# Nanobody swaps against an anti-sigma factor antagonist

The target is an anti-sigma factor antagonist from Eubacteriales.

Target sequence: MQIQTAKKQKTLRLKGEIDHHTAEALRRKMDKLIGDEQPDRLILDFSEVNLMDSSGIGLILGRYKKLKKNGAELCVTNLNRQIDKVFRLAGLYQIIKKVK

Starting nanobody, numbered sequentially along the chain: QVQLVESGGGLVQAGGSLRLSCAASGRTFGLYAMGWFRQAPGKEREFVAAIFWDSGITYYADSVKGRFTISRDNAKNTVYLQMNSLKPEDTAVYYCAALRLVIRGGERVLDEYWGQGTQVTVSS

The predicted pose of the binder on its target:
């Protein structure tokens, strides 16, 4: 007999520029969401993100590692051309799935 | 508009070292980030390392951490990939890539550039 476990999925919409100035506040918001909701999948929605730098890369990597430690996955969606280029240059698609 | 010229590839014994260089020329103001990718025969191109121009912060694929080091010379618009403790599985064509931040039609846009690649072969 096999018991099917429902997946808990949460989506967080990001806004503006993700850089040195904004990354710490966003980190705290993501950590609180992960702790409070304990999702099996966290989707970051980039539809309103204009640009991202290396601070943004570090933020995303840290949250990937935090989720992976608990068997959860990090996904991204709605990346514009510029953010997609940063993800490709940083190799983030090797470990983070782009979803519809 | 930006040309990327790679050099330093070649044949090396396992355990050896190589240093790759990638010089950016042409319209190089606004360099945003540069990185290295590799592609082995029959495999998809994969990320190796990147450096962000403004911050100097680096990022590495797990498979090369501790063995490879990316660095830059801002004055020459050049990045380097120091590859130590090479393994046969590091055999691939290595490509340099760059992002350049430009203003186009009032918008900030990242233009992407690729080099032609340099072969690295690690014999056992």
């Amino acid at each position: 007999m096999q018991i099917q476990t429902a997946k808990k999925q949460k989506t967080l919409r990001l806004k503006g520029e993700i850089d040195h100035h904004t990354a710490e506040a966003l980190r705290r918001k993501m950590d609180k969401l992960i702790g409070d909701e304990q999702p099996d999948r966290l989707i970051l929605d980039f539809s309103e993100v204009n640009l991202m730098d290396s601070s943004g890369i570090g933020l995303i990597l840290g949250r990937y590692k935090k989720l992976k430690k608990n068997g959860a996955e990090l996904c991204v969606t709605n990346l514009n051309r510029q953010i997609d280029k940063v993800f490709r240059l940083a190799g983030l698609y090797q470990i983070i799935k782009k979803v519809k | 508009q930006v040309q990327l010229v790679e050099s330093g590839g070649g044949l090396v014994q396992a355990g050896g070292s190589l240093r790759l260089s990638c010089a950016a020329s042409g319209r190089t103001f606004g360099l945003y980030a540069m990185g290295w990718f590799r592609q082995a025969p029959g495999k998809e191109r994969e990320f190796v390392a990147a450096i962000f121009w403004d911050s100097g912060i680096t990022y590495y694929a797990d498979s090369v951490k501790g063995r490879f080091t990316i660095s830059r010379d801002n004055a020459k618009n050049t990045v380097y990939l120091q590859m130590n403790s090479l393994k046969p599985e590091d055999t691939a064509v290595y490509y340099c890539a760059a992002l350049r931040l430009v203003i186009r039609g009032g918008e900030r846009v990242l233009d992407e550039y690729w080099g032609q690649g340099t072969q690295v072969t690690v014999s056992s």

All structures and all effects of sequence changes described here come from computational prediction, not from measurement.

## CDR2 and the contacts at target residues 82–90

Step 1 is G56P+Y59H, both in CDR2, and the predicted effect is strongly negative. In the starting design, Tyr59 rests against the target's Leu61 and Ala90, while Gly56 has no lasting partner. The variant cannot be placed reliably on the target, so there are no new contacts to explain the result. The starting sequence remains the working design.

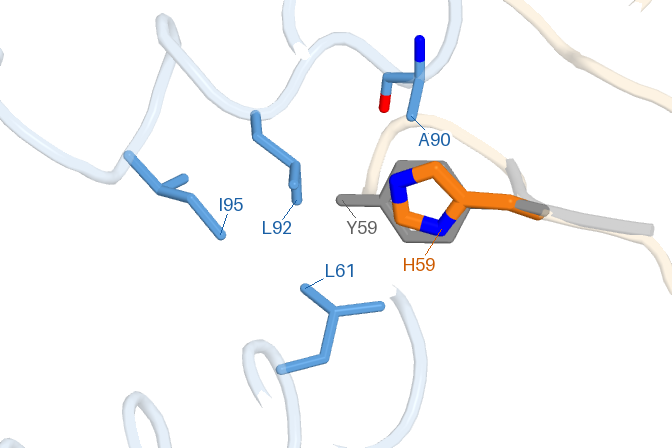
Y59H, overlaid on the earlier pose near target Leu61 and Ala90, with the old side chain gray, the new one orange and target residues blue. Here and below, any dashes link polar atoms that lie close in one sampled model; only those that persist from model to model count as bonds in the text.

Step 2, F52M+L99K+V109F, has a strongly negative predicted effect and is dropped. Phe52 in CDR2 covers target Ser54, Ile57 and Val86. In CDR3, Leu99 meets target Lys85, Val86 and Leu89, and Val109 only grazes Gln82. No dependable pose emerges. Losing an aromatic ring and putting a positive charge on a largely nonpolar patch beside Lys85 are both plausible costs.

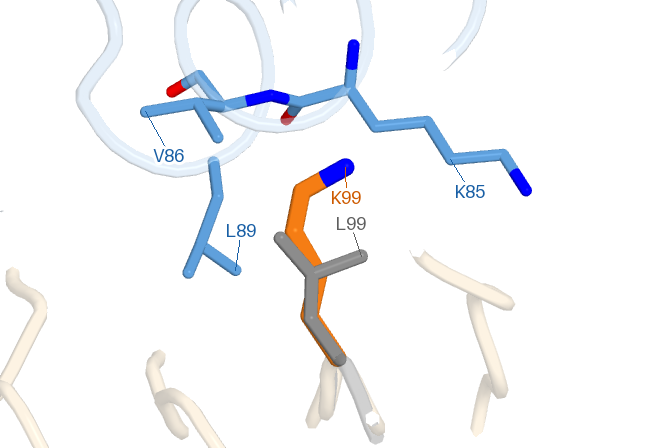
L99K, overlaid on the earlier pose beside target Lys85, Val86 and Leu89.

Step 3 makes L110R+D111E in CDR3. The predicted effect is strongly negative, and neither swap is kept. Leu110 lies against target Leu51 and Gln82 and forms backbone hydrogen bonds with Gln82 and Lys85, whereas Asp111 has no regular contact. The variant's position is uncertain, but a long, charged arginine may fit poorly where leucine holds the loop close to the target.

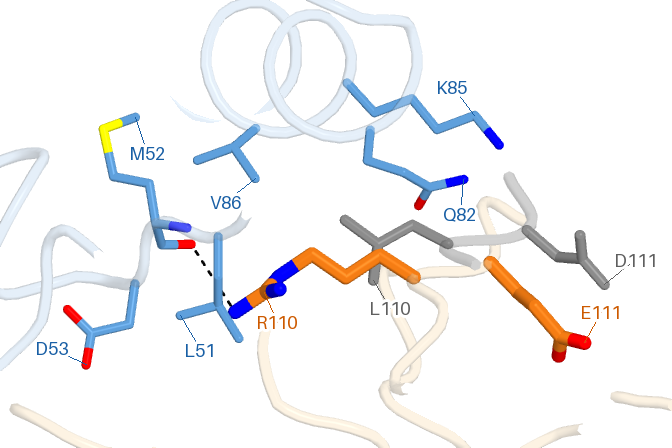
L110R+D111E near target Leu51, Gln82 and Lys85.

For step 4, Y32N+Y59G+E112R, the predicted effect is strongly negative. Tyr32 in CDR1 hydrogen-bonds to the backbone of target Met52, Tyr59 covers Leu61 and Ala90, and Glu112 in CDR3 touches Lys85 and forms a salt bridge with Arg88. Two rings and an ion pair go at once, and with no trustworthy pose their roles cannot be separated. The working design stays.

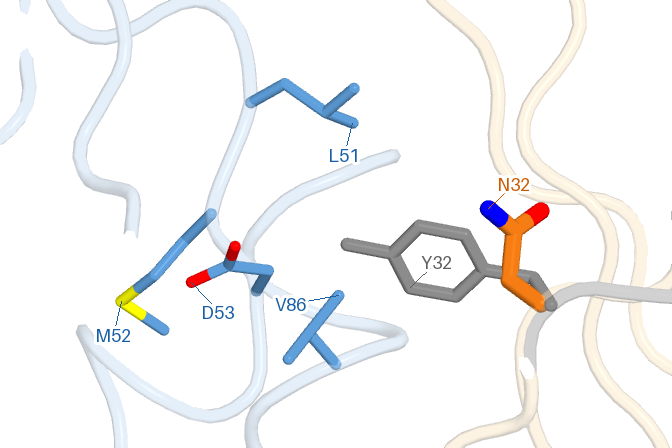
Y32N, overlaid on the earlier pose near target Met52, Asp53 and Val86.

Step 5 combines M34P+Y59F+L110E, with a strongly negative predicted effect, and is discarded. Met34 in CDR1 only brushes target Leu89, Tyr59 loses just its hydroxyl, and Leu110 trades a nonpolar side chain for an acid. Again the binder finds no clear placement. Proline could distort the strand leaving CDR1, and glutamate would be a poor partner for target Leu51.

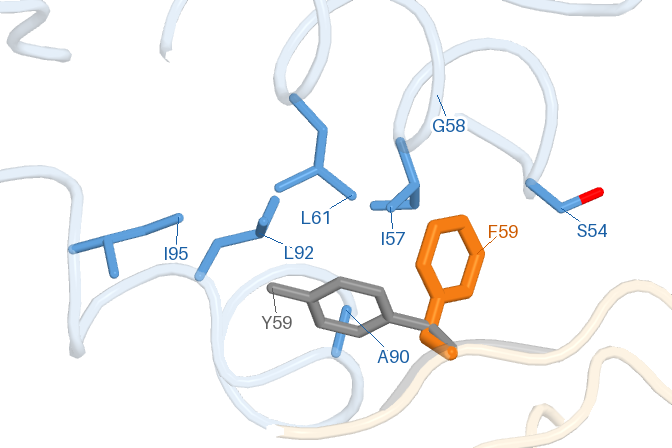
Y59F, overlaid on the earlier pose near target Ile57, Leu61 and Ala90.

## The Gly91 loop and the Met52 edge

Step 6 pairs Y59H+V109K, and the predicted effect is positive. Where Tyr59 lay on target Leu61 and Ala90, His59 sits against Gly91 and hydrogen-bonds to its backbone. A compact ring with polar nitrogens plausibly suits this loop, where glycine leaves the main chain accessible. Lys109 makes fuller contact with target Gln82 than valine did. Binder Tyr32 also gains target Val86, while Ala33 and Ala50 lose Leu89. The credit belongs to the pair, and both swaps enter the working design.

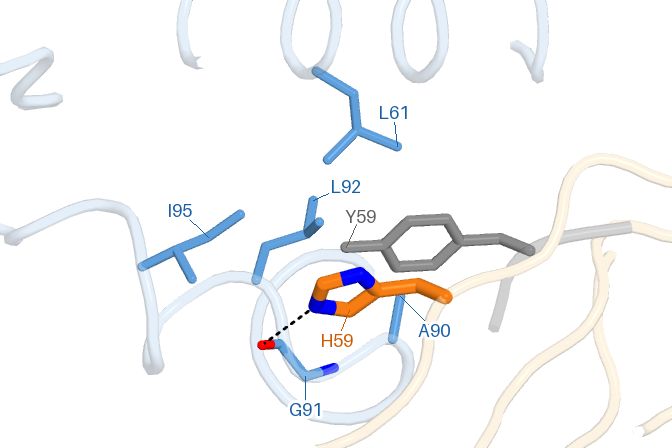
Y59H beside target Leu61, Ala90, Gly91 and Leu92.

In step 7, I57H+L110Q+E112D has a strongly negative predicted effect. Binder Ile57 in CDR2 had covered target Ser54, but His57 only skims Leu61. Gln110 bonds to the backbone of target Met52, giving up leucine's contact with Leu51 and the bonds to Gln82 and Lys85. Asp112 pairs with target Lys85 instead of Arg88. Elsewhere, binder Tyr32 and Phe52 both leave Val86, and Arg108 finds target Asp19. The new polar links apparently do not repay the lost packing, and the swaps are dropped.

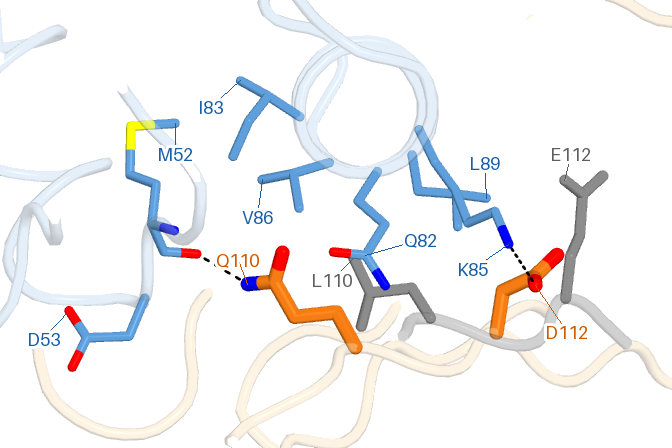
L110Q+E112D near target Met52, Gln82, Lys85 and Leu89.

## CDR1, CDR2 and the surface around Ser54 and Val86

Step 8 rewrites CDR1 with Y32F+A33V+M34G, for a positive predicted effect. Phe32 gives up the tyrosine's hydrogen bond to target Met52, keeps Val86 and adds contact with Asp53. Val33 just reaches target Leu89, position 34 has no consistent contact before or after, and Lys109 eases away from Gln82. The ring at 32 seems to matter more than its hydroxyl, though no swap is tested alone. All three are carried forward.

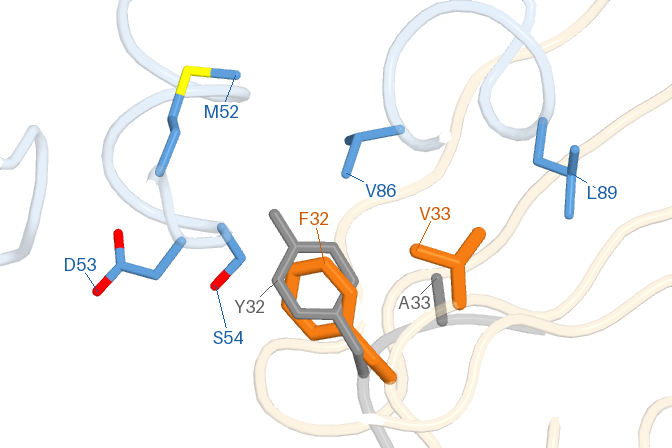
Y32F+A33V near target Met52, Asp53, Val86 and Leu89.

Step 9, G56P+D111T, is neutral in its predicted effect and is not adopted. Neither position engages the target before or after, which fits the lack of change. Pro56 and His59 coexist here, so the result of step 1 evidently depends on the surrounding sequence, in a way the contacts do not reveal.

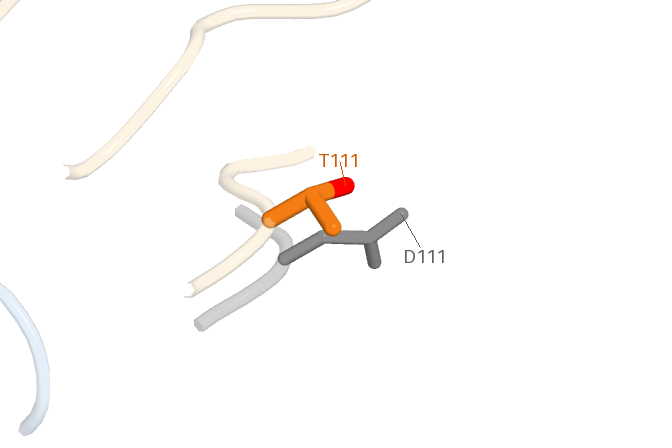
D111T, with no target residue close enough to draw.

With F32Q+W53T+H59Y in step 10, the predicted effect is strongly negative. Gln32 leaves target Asp53 and Val86 to hydrogen-bond with Ser54, while binder Ser55 and Ile57 lose their hold on that serine. Tyr59 touches target Gly91 and Ile95 but lacks histidine's backbone bond. Position 53 in CDR2 stays out of contact, although tryptophan could be supporting the loop internally. New bonds to Ser54 seem a poor trade for these losses, and the working design is unchanged.

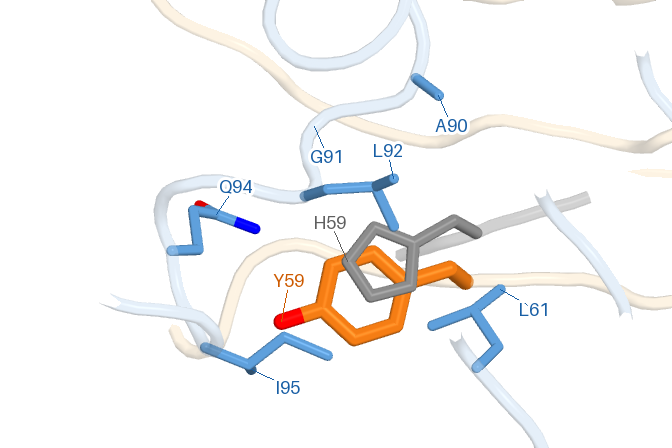
H59Y near target Gly91, Leu92 and Ile95.

Step 11 reverses step 6 with H59Y+K109V, and the predicted effect is negative. Tyr59 turns to target Ile57 and Leu61, abandoning histidine's contacts with Gly91 and Leu92, and the binder's own Ile57 loses target Ser54. Position 109 only grazes Gln82 as either lysine or valine, which suggests that position 59 accounts for more of the difference. His59 and Lys109 stay.

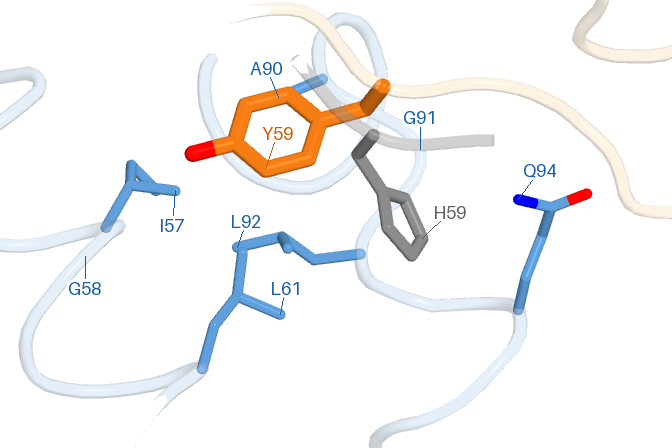
H59Y among target Ile57, Leu61, Gly91 and Leu92.

The predicted effect of step 12, V33I+D54E+K109S, is neutral. The larger Ile33 settles against target Val86 and Leu89, but Glu54 in CDR2 loses the hydrogen bond that Asp54 made to target Ser54. Ser109 brushes Gln82 just as lysine did. The gain and loss may cancel, or both may be minor, and the working design is retained.

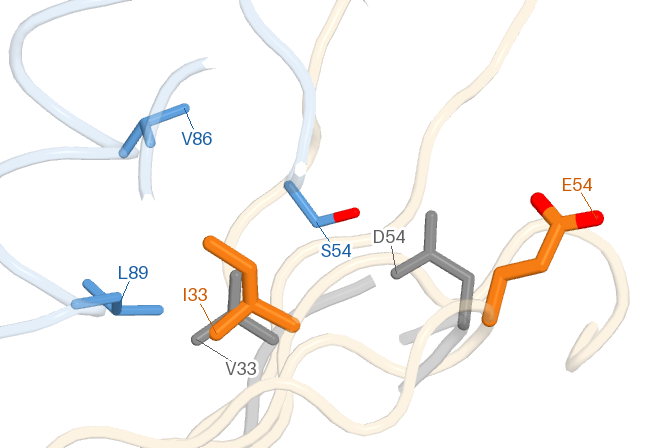
V33I+D54E near target Ser54, Val86 and Leu89.

## CDR3 along the Gln82–Leu89 helix

Step 13 reverses two charges with K109E+E112R. The predicted effect is neutral, and the swaps are not kept. Glu109 remains marginal at target Gln82, while Arg112 loses the salt bridge to Arg88 but still lies against Leu89. That ion pair looks dispensable in this setting, perhaps because water competes for charges at the edge of an interface.

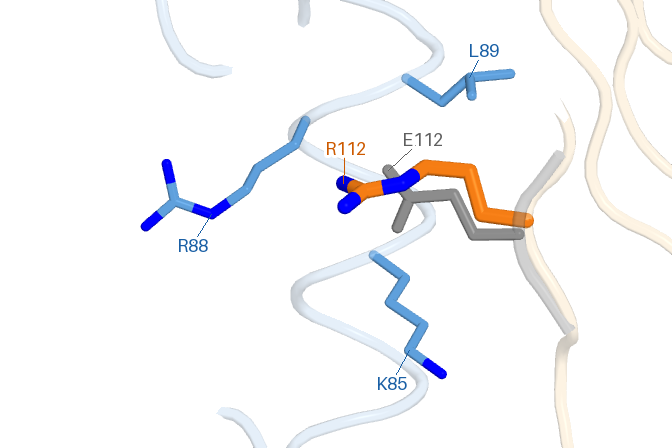
E112R beside target Lys85, Arg88 and Leu89.

Step 14 is F32I+A50V+L110R, whose predicted effect is strongly negative. Ile32 hardly reaches target Val86 and loses Asp53, whereas Val50 in CDR2 keeps alanine's contact with Ala90. Arg110 comes away from the target, losing the backbone bonds to Gln82 and Lys85, and binder Ile57 leaves Ser54. Those bonds use main-chain atoms, so the leucine side chain may serve to position the loop. The variant is set aside.

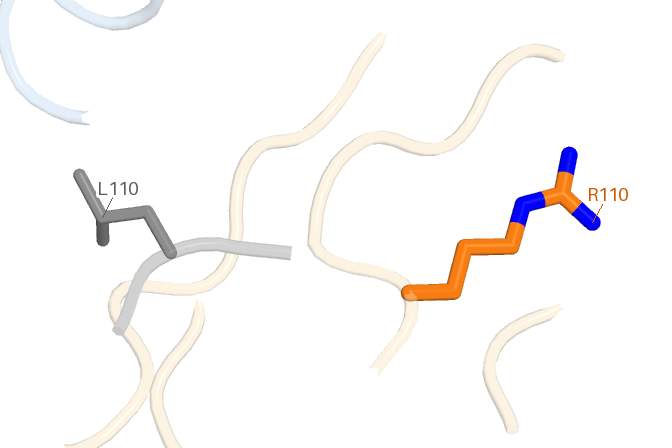
L110R, with the old binder overlaid on the new pose and no target residue close enough to draw.

Step 15, F32P+E112Q, gives a negative predicted effect and is not adopted. Pro32 loses phenylalanine's contacts with target Asp53 and Val86. Gln112 keeps Leu89 but cannot form the salt bridge with Arg88, and binder His59 picks up target Leu61. Since the salt bridge was lost without a net cost in step 13, the missing ring at 32 is the likelier cause.

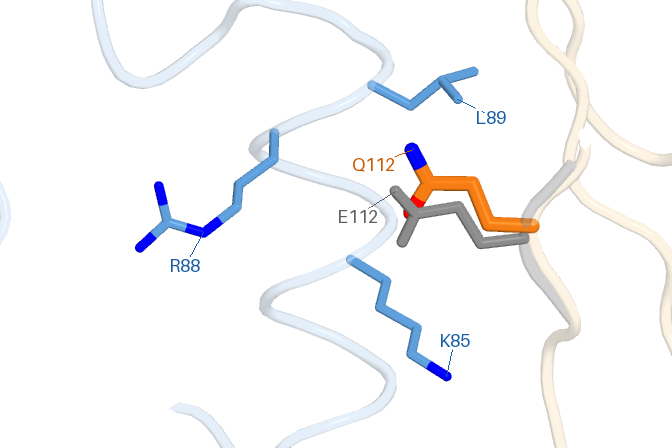
E112Q beside target Lys85, Arg88 and Leu89.

Step 16 tries H59W+L110R, and the predicted effect is strongly negative. The bulky Trp59 moves from target Gly91 and Leu92 to Tyr64 and Ile95, and Arg110 again loses Gln82 and Lys85. Binder Phe52, Ser55 and Ile57 all release target Ser54. New contacts from Phe32 to Ser54, Leu101 to Asp53 and Arg104 to Glu17 suggest that the binder has shifted without making up those losses. Both swaps are dropped.

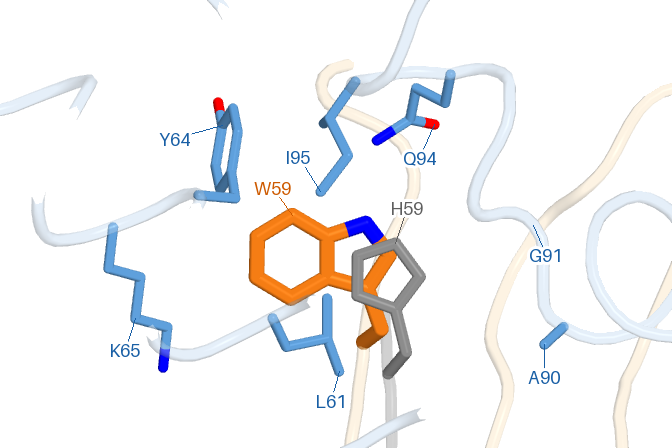
H59W near target Leu61, Tyr64, Gly91 and Ile95.

## The resulting interface

The best design is the one from step 8, carrying Y32F+A33V+M34G+Y59H+V109K. It is predicted to improve on the start, with moderate confidence in its modelled interface.

Final sequence: QVQLVESGGGLVQAGGSLRLSCAASGRTFGLFVGGWFRQAPGKEREFVAAIFWDSGITHYADSVKGRFTISRDNAKNTVYLQMNSLKPEDTAVYYCAALRLVIRGGERKLDEYWGQGTQVTVSS

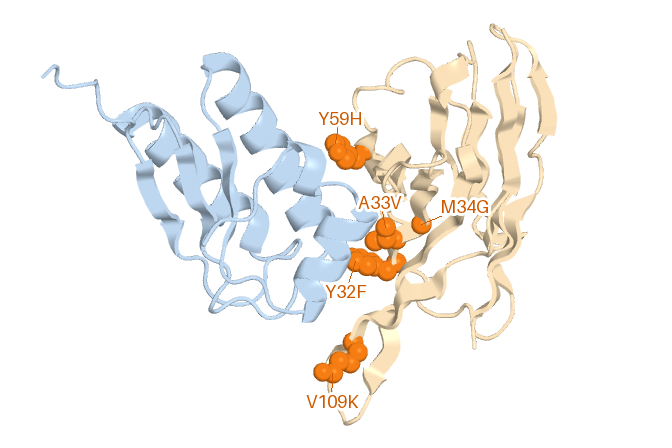
The whole final complex, with the target pale blue, the binder pale orange and side chains that differ from the start as orange spheres.

The predictions favor nonpolar cover for the target's Val86, Leu89 and Ala90, supplied by binder Phe32, Phe52 and Leu99, with Ala50, Ala97 and framework Phe37 and Phe47. Position 32 appears to want an aromatic ring, since asparagine, glutamine, isoleucine and proline occur only in poorer variants. Around that patch, the models favor histidine at 59 bonding to the backbone of target Gly91, and binder Asp54, Ser55 and Ile57 gathered around target Ser54. They also favor leucine at 110, whose backbone bonds to target Gln82 and Lys85.

Binder positions 109, 111 and 112 look more tolerant, even of charge reversal at 109 and 112 together. Because swaps always came in groups, these single-position preferences are inferences. The predictions argue against a charged or polar side chain at 110, a bulkier ring at 59, and new hydrogen bonds or salt bridges gained at the expense of the central packing.